Scientist: The target is a phage integrase from Gammaproteobacteria: MPLTDSTVRTAKPREKLYRLSDTLGLSLEITTTSSKLWRFRYRFAGKPKMISLGPYPAVTLAKARELRDVARSQVAAGIPTTTLARSKLKCASQAGLESSPLFRQVAL

The starting binder is a nanobody, numbered sequentially along its chain: QLQLVESGGGLVQAGGSMRLSCAASRNFVANEDGWHRQAPGKQRELVAKIRDGRTDYADSVKGRFTISRDNTKNTVYLQMNSLKVEDTAVYYCAAYNEILDETYWGQGTQVTVSS

Modelled complex:
Amino acid sequence: MPLTDSTVRTAKPREKLYRLSDTLGLSLEITTTSSKLWRFRYRFAGKPKMISLGPYPAVTLAKARELRDVARSQVAAGIPTTTLARSKLKCASQAGLESSPLFRQVAL
Amino acid sequence: QLQLVESGGGLVQAGGSMRLSCAASRNFVANEDGWHRQAPGKQRELVAKIRDGRTDYADSVKGRFTISRDNTKNTVYLQMNSLKVEDTAVYYCAAYNEILDETYWGQGTQVTVSS
């Protein structure tokens, strides 16, 4: 079932992190500390991937669906050749600037 | 195509404040936003980033600079307080898209801090 604004607003943390599914790869992730984060699942080279689309409530349900649709369009356009042409930055679970994908990047 | 447009730079006295803005030309997925700066003769450095509502700063600007994002306007801000002459640089906004593994850059805005 698609999410409603009420469901998103009232979702409570549980003992473990969980997700509530919307449609077309979008879900709301609720952490044990009450953080709510929009997730988008897709496939890349046959492998499942998941990224964030930003935190709730700064990103509303309506905005998350817009961003999901933009992201779906980018996935449908195929694997970007920039992955082969650029030094890859690891997606870090680490805090701080040095773990950032923007760290040490220069304008192309 | 996506463009990032910076505004808000200029001349300011030391101790003063300035807010930079970085507006996206259209709706897009930005997994992380950041502000870089490049002082004359120096390498470009990341000074602030925001990801999923979490912020981080270079030690040289902690407590003085604040990065924020307005998702309704697709705009990222850098509030700079207690400015010092050594903050003089060209400031660039950047946005990272994890799906495409691409970084989008603004053209830069000059910030000059006079003593």

Nothing here is measured; all structures and effects on binding are a model's predictions.

Is the nanobody's D33→M mutant a weaker or stronger partner for the target?

Colleague: Weaker, by prediction. D33 in CDR1 only grazes target L102. Methionine might seem a better neighbour for leucine, but the mutant has no reliable placement, and so faint a contact doesn't explain the loss.

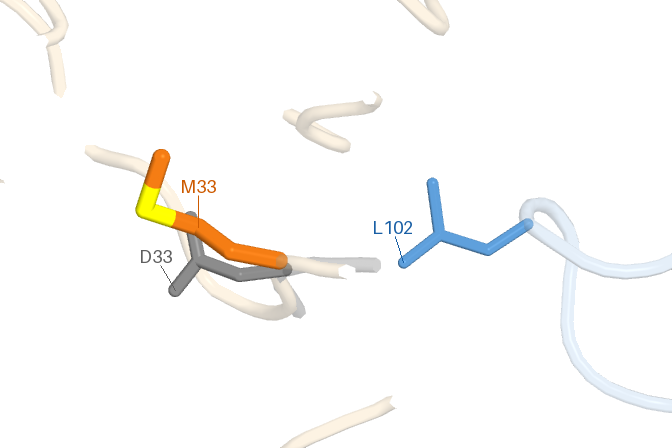
D33→M beside target L102, with the old side chain gray, the new one orange and the target blue. Each close-up shows one of several predicted models, with close polar atoms joined by dashes; only those that persist from model to model count as bonds in the text.

Scientist: Would E98→F with T103→Y be a gain or a loss for binding?

Colleague: A predicted loss. In CDR3, E98 rests against target I51, and T103 against target L102 and Q105. Aromatic rings may be too bulky there, though the mutant's position is too uncertain to tell.

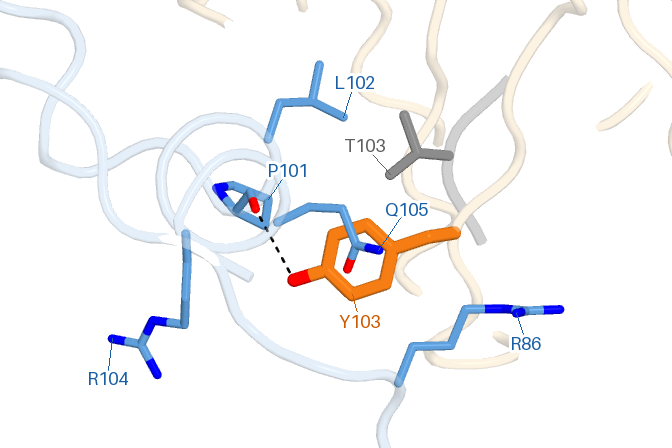
T103→Y with target P101, L102 and Q105.

Scientist: Is it true that G34→I, D52→Y and D101→W would leave binding unaffected?

Colleague: No, computed binding drops sharply, with no convincing complex. D52 in CDR2 lies against target L37 and hydrogen-bonds to target S52, a fit that tyrosine could spoil. Binder G34 and D101 merely brush target L102 and K88, respectively. All three replacements add bulk, so none can be singled out.

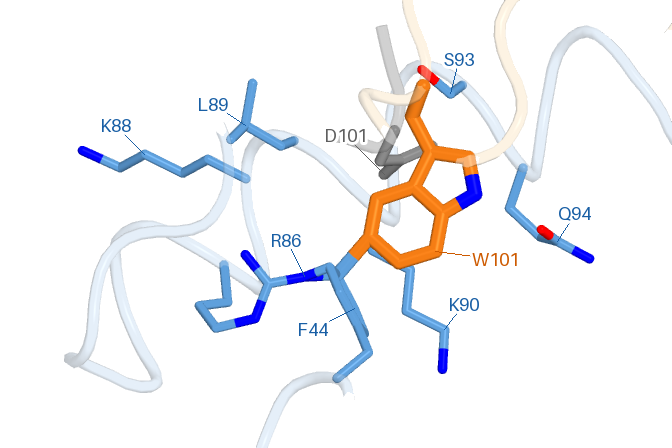
D101→W with target R86, K88 and K90.

Scientist: Explain what D52→L, D56→Q and E102→T do to binding.

Colleague: They greatly impair it in the model, leaving the arrangement unresolved. Leucine is near aspartate in size, but its side chain cannot hydrogen-bond to target S52. That may matter, although binder D56 also sits against target G96 and L97, and binder E102 skims target T82 and R86.

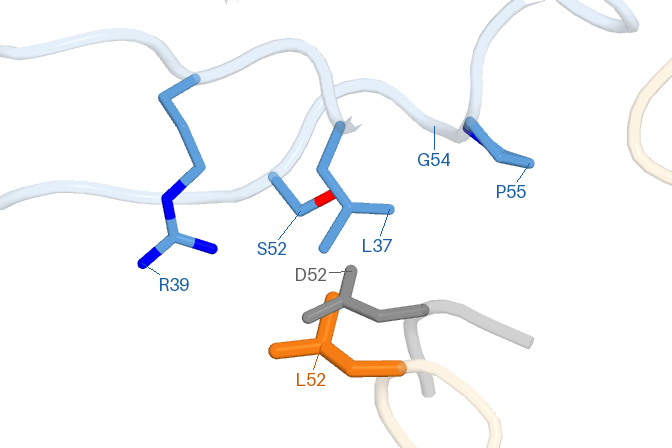
D52→L with target L37, R39 and S52.

Scientist: Tell me whether E32→W, E98→D and T103→S leave the nanobody binding the target better or worse than the parent sequence does.

Colleague: Far worse, by prediction, with no dependable geometry. E32 in CDR1 hydrogen-bonds to target S100 and meets target P101, and tryptophan swaps its carboxylate for a large ring system. The other replacements trim side chains that reach target I51, L102 and Q105. Either crowding or lost reach could contribute.

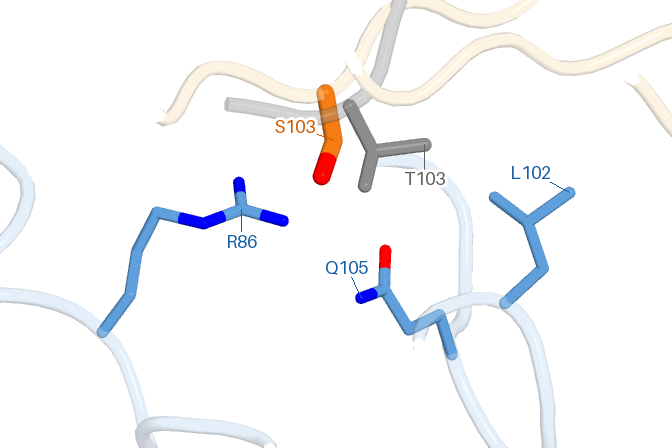
T103→S, laid onto the parent's pose, with target R86, L102 and Q105.

Scientist: Would V29→T, E98→Y and T103→E help or hurt the interaction?

Colleague: They are expected to hurt badly. V29 in CDR1 nestles among target L53, L67, V70 and A71. Threonine would bring a hydroxyl into that hydrophobic patch, while glutamate at binder position 103 would put a charge beside target L102. Both are plausible costs, but the mutant cannot be placed well enough to check.

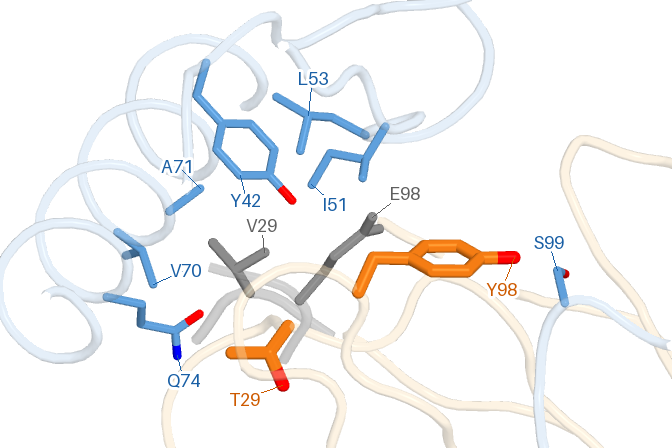
V29→T and E98→Y with target I51, L53, V70 and A71.

Scientist: Is the mutant with K49→L and I99→F a weaker or stronger partner?

Colleague: Much weaker, the prediction suggests, and its contacts are uncertain. I99 in CDR3 fits among target Y42, I51, A71 and V75, where a rigid ring may be the wrong shape despite being hydrophobic. K49 in CDR2 lies along target L97 and S100, so losing its length and charge could also matter.

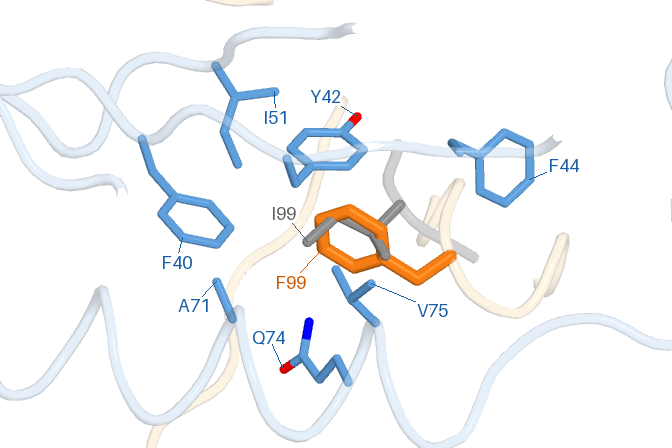
I99→F with target Y42, I51, A71 and V75.

Scientist: Would G34→Y with Y57→F be a gain or a loss?

Colleague: Neither one, as computed. Binder G34 and Y57 only brush target L102 and L97, respectively, and neither new ring finds a lasting contact. The nanobody shifts: its E32 leaves target S100 and P101, and its H36 loses a hydrogen bond to the backbone of target L102. The contacts don't explain why this costs so little. The starting design remains the parent sequence.

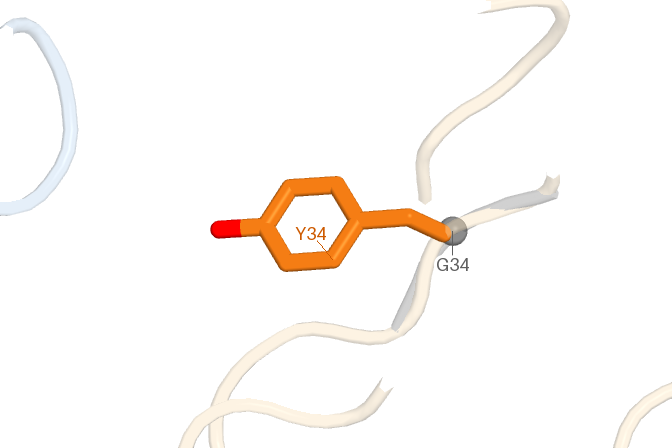
G34→Y, with the old binder laid onto the new pose and no target residue near enough to draw.

Scientist: Is it true that E98→G with E102→P would leave binding unaffected?

Colleague: No, predicted binding falls steeply, and no clear fit emerges. Glycine removes the side chain that meets target I51 and loosens the backbone, while proline constrains it near target T82 and R86. Together they may distort CDR3.

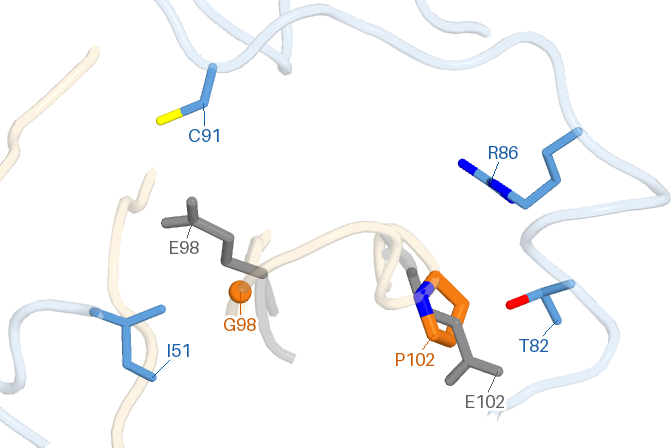
E102→P and E98→G, laid onto the parent's pose, with target I51, T82 and R86.

Scientist: Explain what Y57→R, L100→H and E102→Q do to binding.

Colleague: They enhance it in the model. Binder L100 only skims target Q74, P80 and T82, whereas histidine settles against target Q74, G78 and P80 and hydrogen-bonds to the backbone of Q74 and G78. A polar ring seems to suit this spot, where a helix gives way to a loop. Binder Q102 gains contact with target T83, while binder R57 stays marginal to target L97. Elsewhere, binder D56 leaves target G96, and binder A94 leaves target L102. The credit can't be divided, and all three replacements enter the parent sequence.

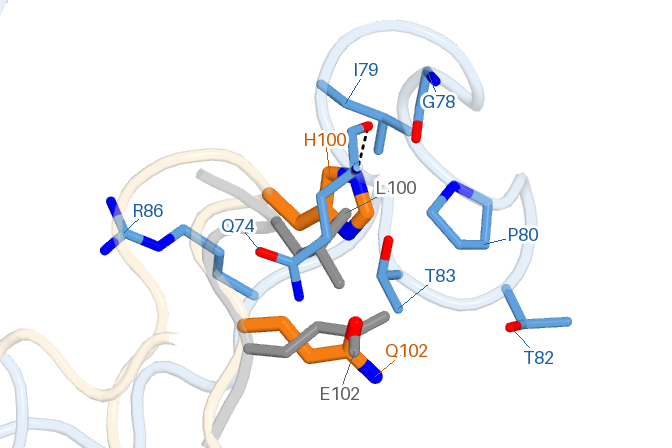
L100→H and E102→Q with target Q74, G78, P80 and T83.

Scientist: Tell me whether F28→Y with H100→Y leaves the nanobody binding better or worse than that parent sequence does.

Colleague: Better, by prediction. Binder Y100 keeps histidine's contacts, including the hydrogen bonds to the target backbone, and also reaches target I79. Its larger ring plausibly covers more of the loop while still offering a polar group. Y28 in CDR1, like phenylalanine before it, hardly meets target L67 and V70, but a contribution can't be excluded. Both are carried forward.

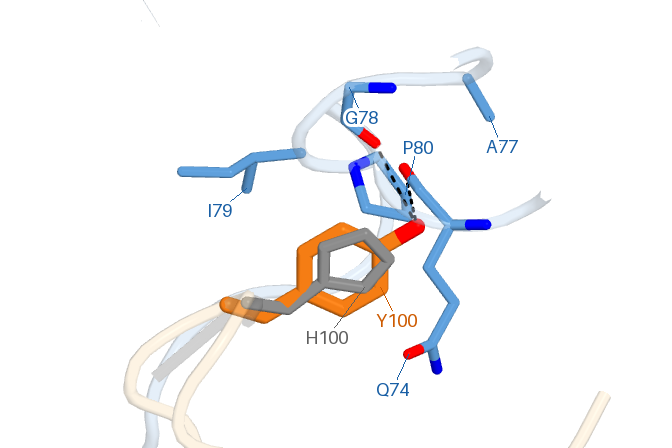
H100→Y with target Q74, G78, I79 and P80.

Scientist: Would Q102→R help or hurt?

Colleague: Neither, really, in the model. Glutamine rests on target T83, whereas the longer, charged arginine only grazes target T82, T83 and R86. A hydrogen bond from binder E45 to target Q94 also disappears. These contacts apparently count for little, and the parent sequence keeps Q102.

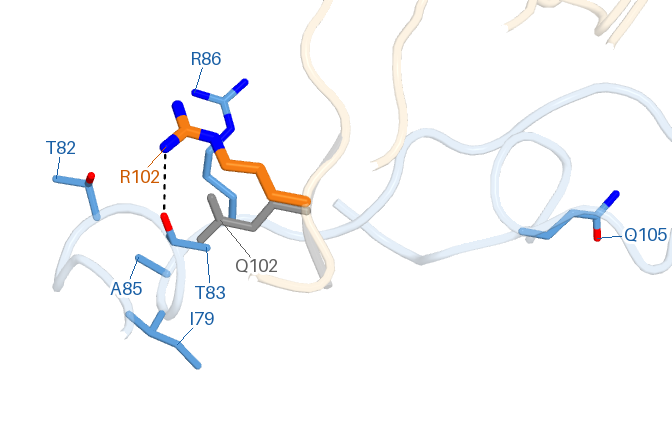
Q102→R with target T82, T83 and R86.

Scientist: Is the E32→M mutant a weaker or stronger partner?

Colleague: Weaker, as computed. Binder E32 hydrogen-bonds to target S100 and lies against target P101 and L102. Methionine gives those up for target F103, which binder Y96 also meets as the nanobody shifts. In the framework, H36 loses its hold on target L102, and E45 its bond to target Q94. The new hydrophobic contacts seem not to repay those losses.

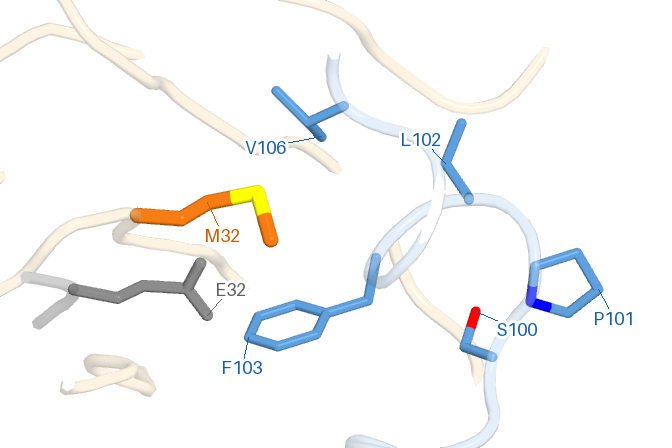
E32→M with target S100, P101, L102 and F103.

Scientist: Would D56→E with D101→P be a gain or a loss?

Colleague: A large predicted loss, without a trustworthy placement. Binder D56 touches target L97, and glutamate keeps its charge while adding length. Binder D101 has no stable target contact, so proline might act by bending CDR3 next to I99 and Y100, though neither replacement appears alone.

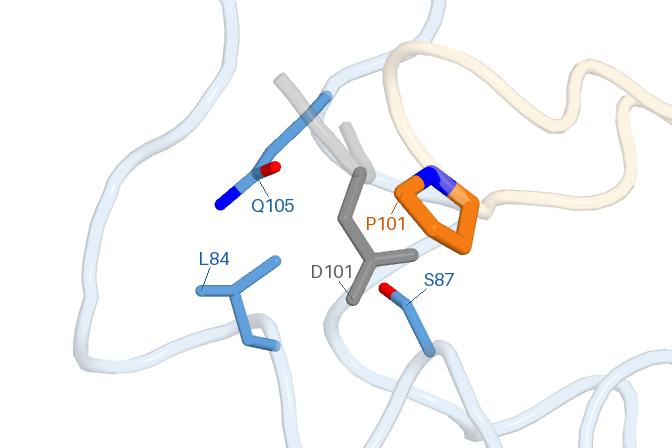
D101→P with target L84, S87 and Q105.

Scientist: Is it true that D33→Y would leave binding unaffected?

Colleague: No, binding is expected to drop. Tyrosine merely trades a glancing contact with target L102 for one with F103. Elsewhere, binder Y28 and the backbone of V29 engage target Q74, and binder Y100 reaches target F44. However, binder N27 and N74 lose hydrogen bonds to target K63, and binder N71 loses its bond to the backbone of target A58. Those losses may outweigh the gains.

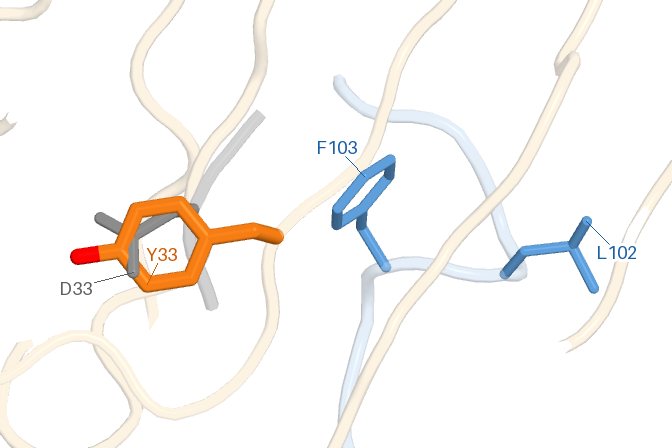
D33→Y with target L102 and F103.

Scientist: Explain what D33→M does to binding in the current parent sequence.

Colleague: It enhances predicted binding and is kept. Methionine, like aspartate, only brushes target L102, but the nanobody shifts. Binder Y28 now leans on target Q74, the backbone of binder V29 hydrogen-bonds to that glutamine, and binder N71 meets target V59. In exchange, binder N27, V29 and E32 lose contacts with target K63, L67 and P101, respectively.

The benefit looks indirect, yet D33→Y gains the same contacts with target Q74 and fares worse, so they can't be the whole explanation. Since D33→M is unfavorable in the starting design, its value appears to depend on the replacements adopted since.

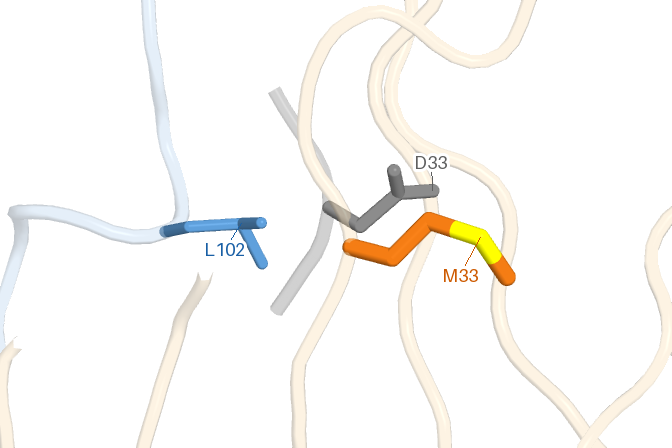
D33→M beside target L102.

Scientist: Tell me whether Y100→G with T103→L leaves the nanobody binding the target better or worse.

Colleague: Far worse in the model, with no settled arrangement. Glycine removes the tyrosine side chain from a site that covers target F44, Q74, G78, I79 and P80 and hydrogen-bonds to the target backbone. That seems the likelier cause, since binder T103 by now only grazes target P101, but the effects aren't separated.

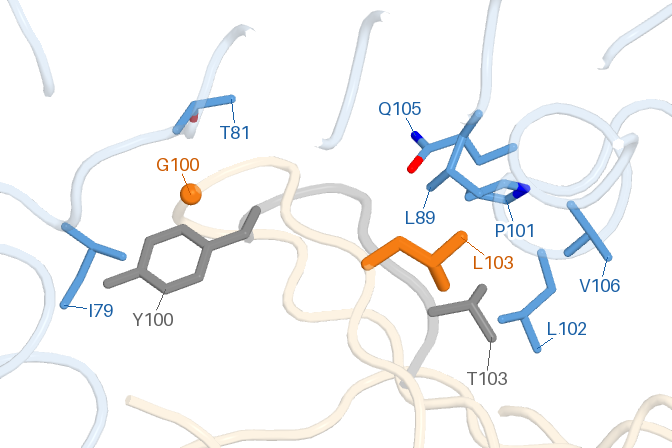
Y100→G and T103→L with target I79, P101 and L102.

Scientist: Which design is best overall?

Colleague: The one carrying F28→Y, D33→M, Y57→R, L100→Y and E102→Q. It is predicted to bind far better than the start, and its interface is modelled with confidence.

Its sequence is: QLQLVESGGGLVQAGGSMRLSCAASRNYVANEMGWHRQAPGKQRELVAKIRDGRTDRADSVKGRFTISRDNTKNTVYLQMNSLKVEDTAVYYCAAYNEIYDQTYWGQGTQVTVSS

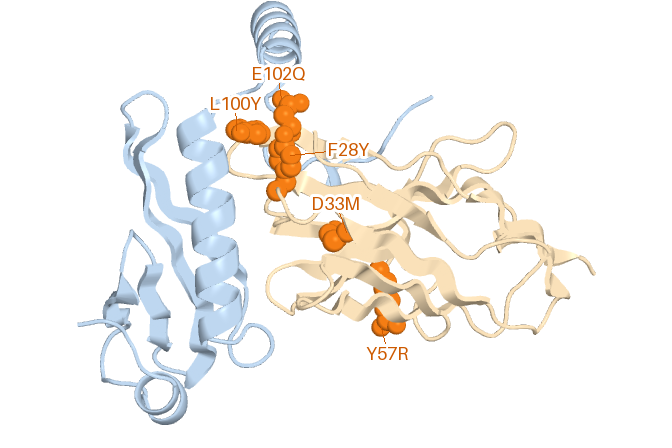
The whole final complex, with the target pale blue, the binder pale orange and the side chains that differ from the start as orange spheres.

Scientist: What does this target want from a binder?

Colleague: The predictions favor hydrophobic contact edged with hydrogen bonds around the target helix bearing A71 and Q74. Branched aliphatic side chains suit binder positions 29 and 99: valine against target L53, V70 and A71, and isoleucine among target Y42, F44, I51 and V75. Binder position 100 favors a ring that can hydrogen-bond, with tyrosine spanning the target loop from G78 to P80. Binder Y28 and N97 also engage target Q74.

Along the target's strands, the favored design keeps polar residues: binder N31 and D52 hydrogen-bond to target S52, and binder E98 lies against target I51. Binder E32, H36 and K49 gather around target L102, with glutamate preferred over methionine at 32. Binder position 102 accepts glutamine or arginine, while methionine at 33 is favored only alongside the other adopted replacements.

The predictions argue against tyrosine at binder position 33. They also disfavor new glycines or prolines in CDR3 and the replacements tried at binder V29, D52, E98, I99 and T103, though those warnings come from combined mutants and cannot be pinned on any single change.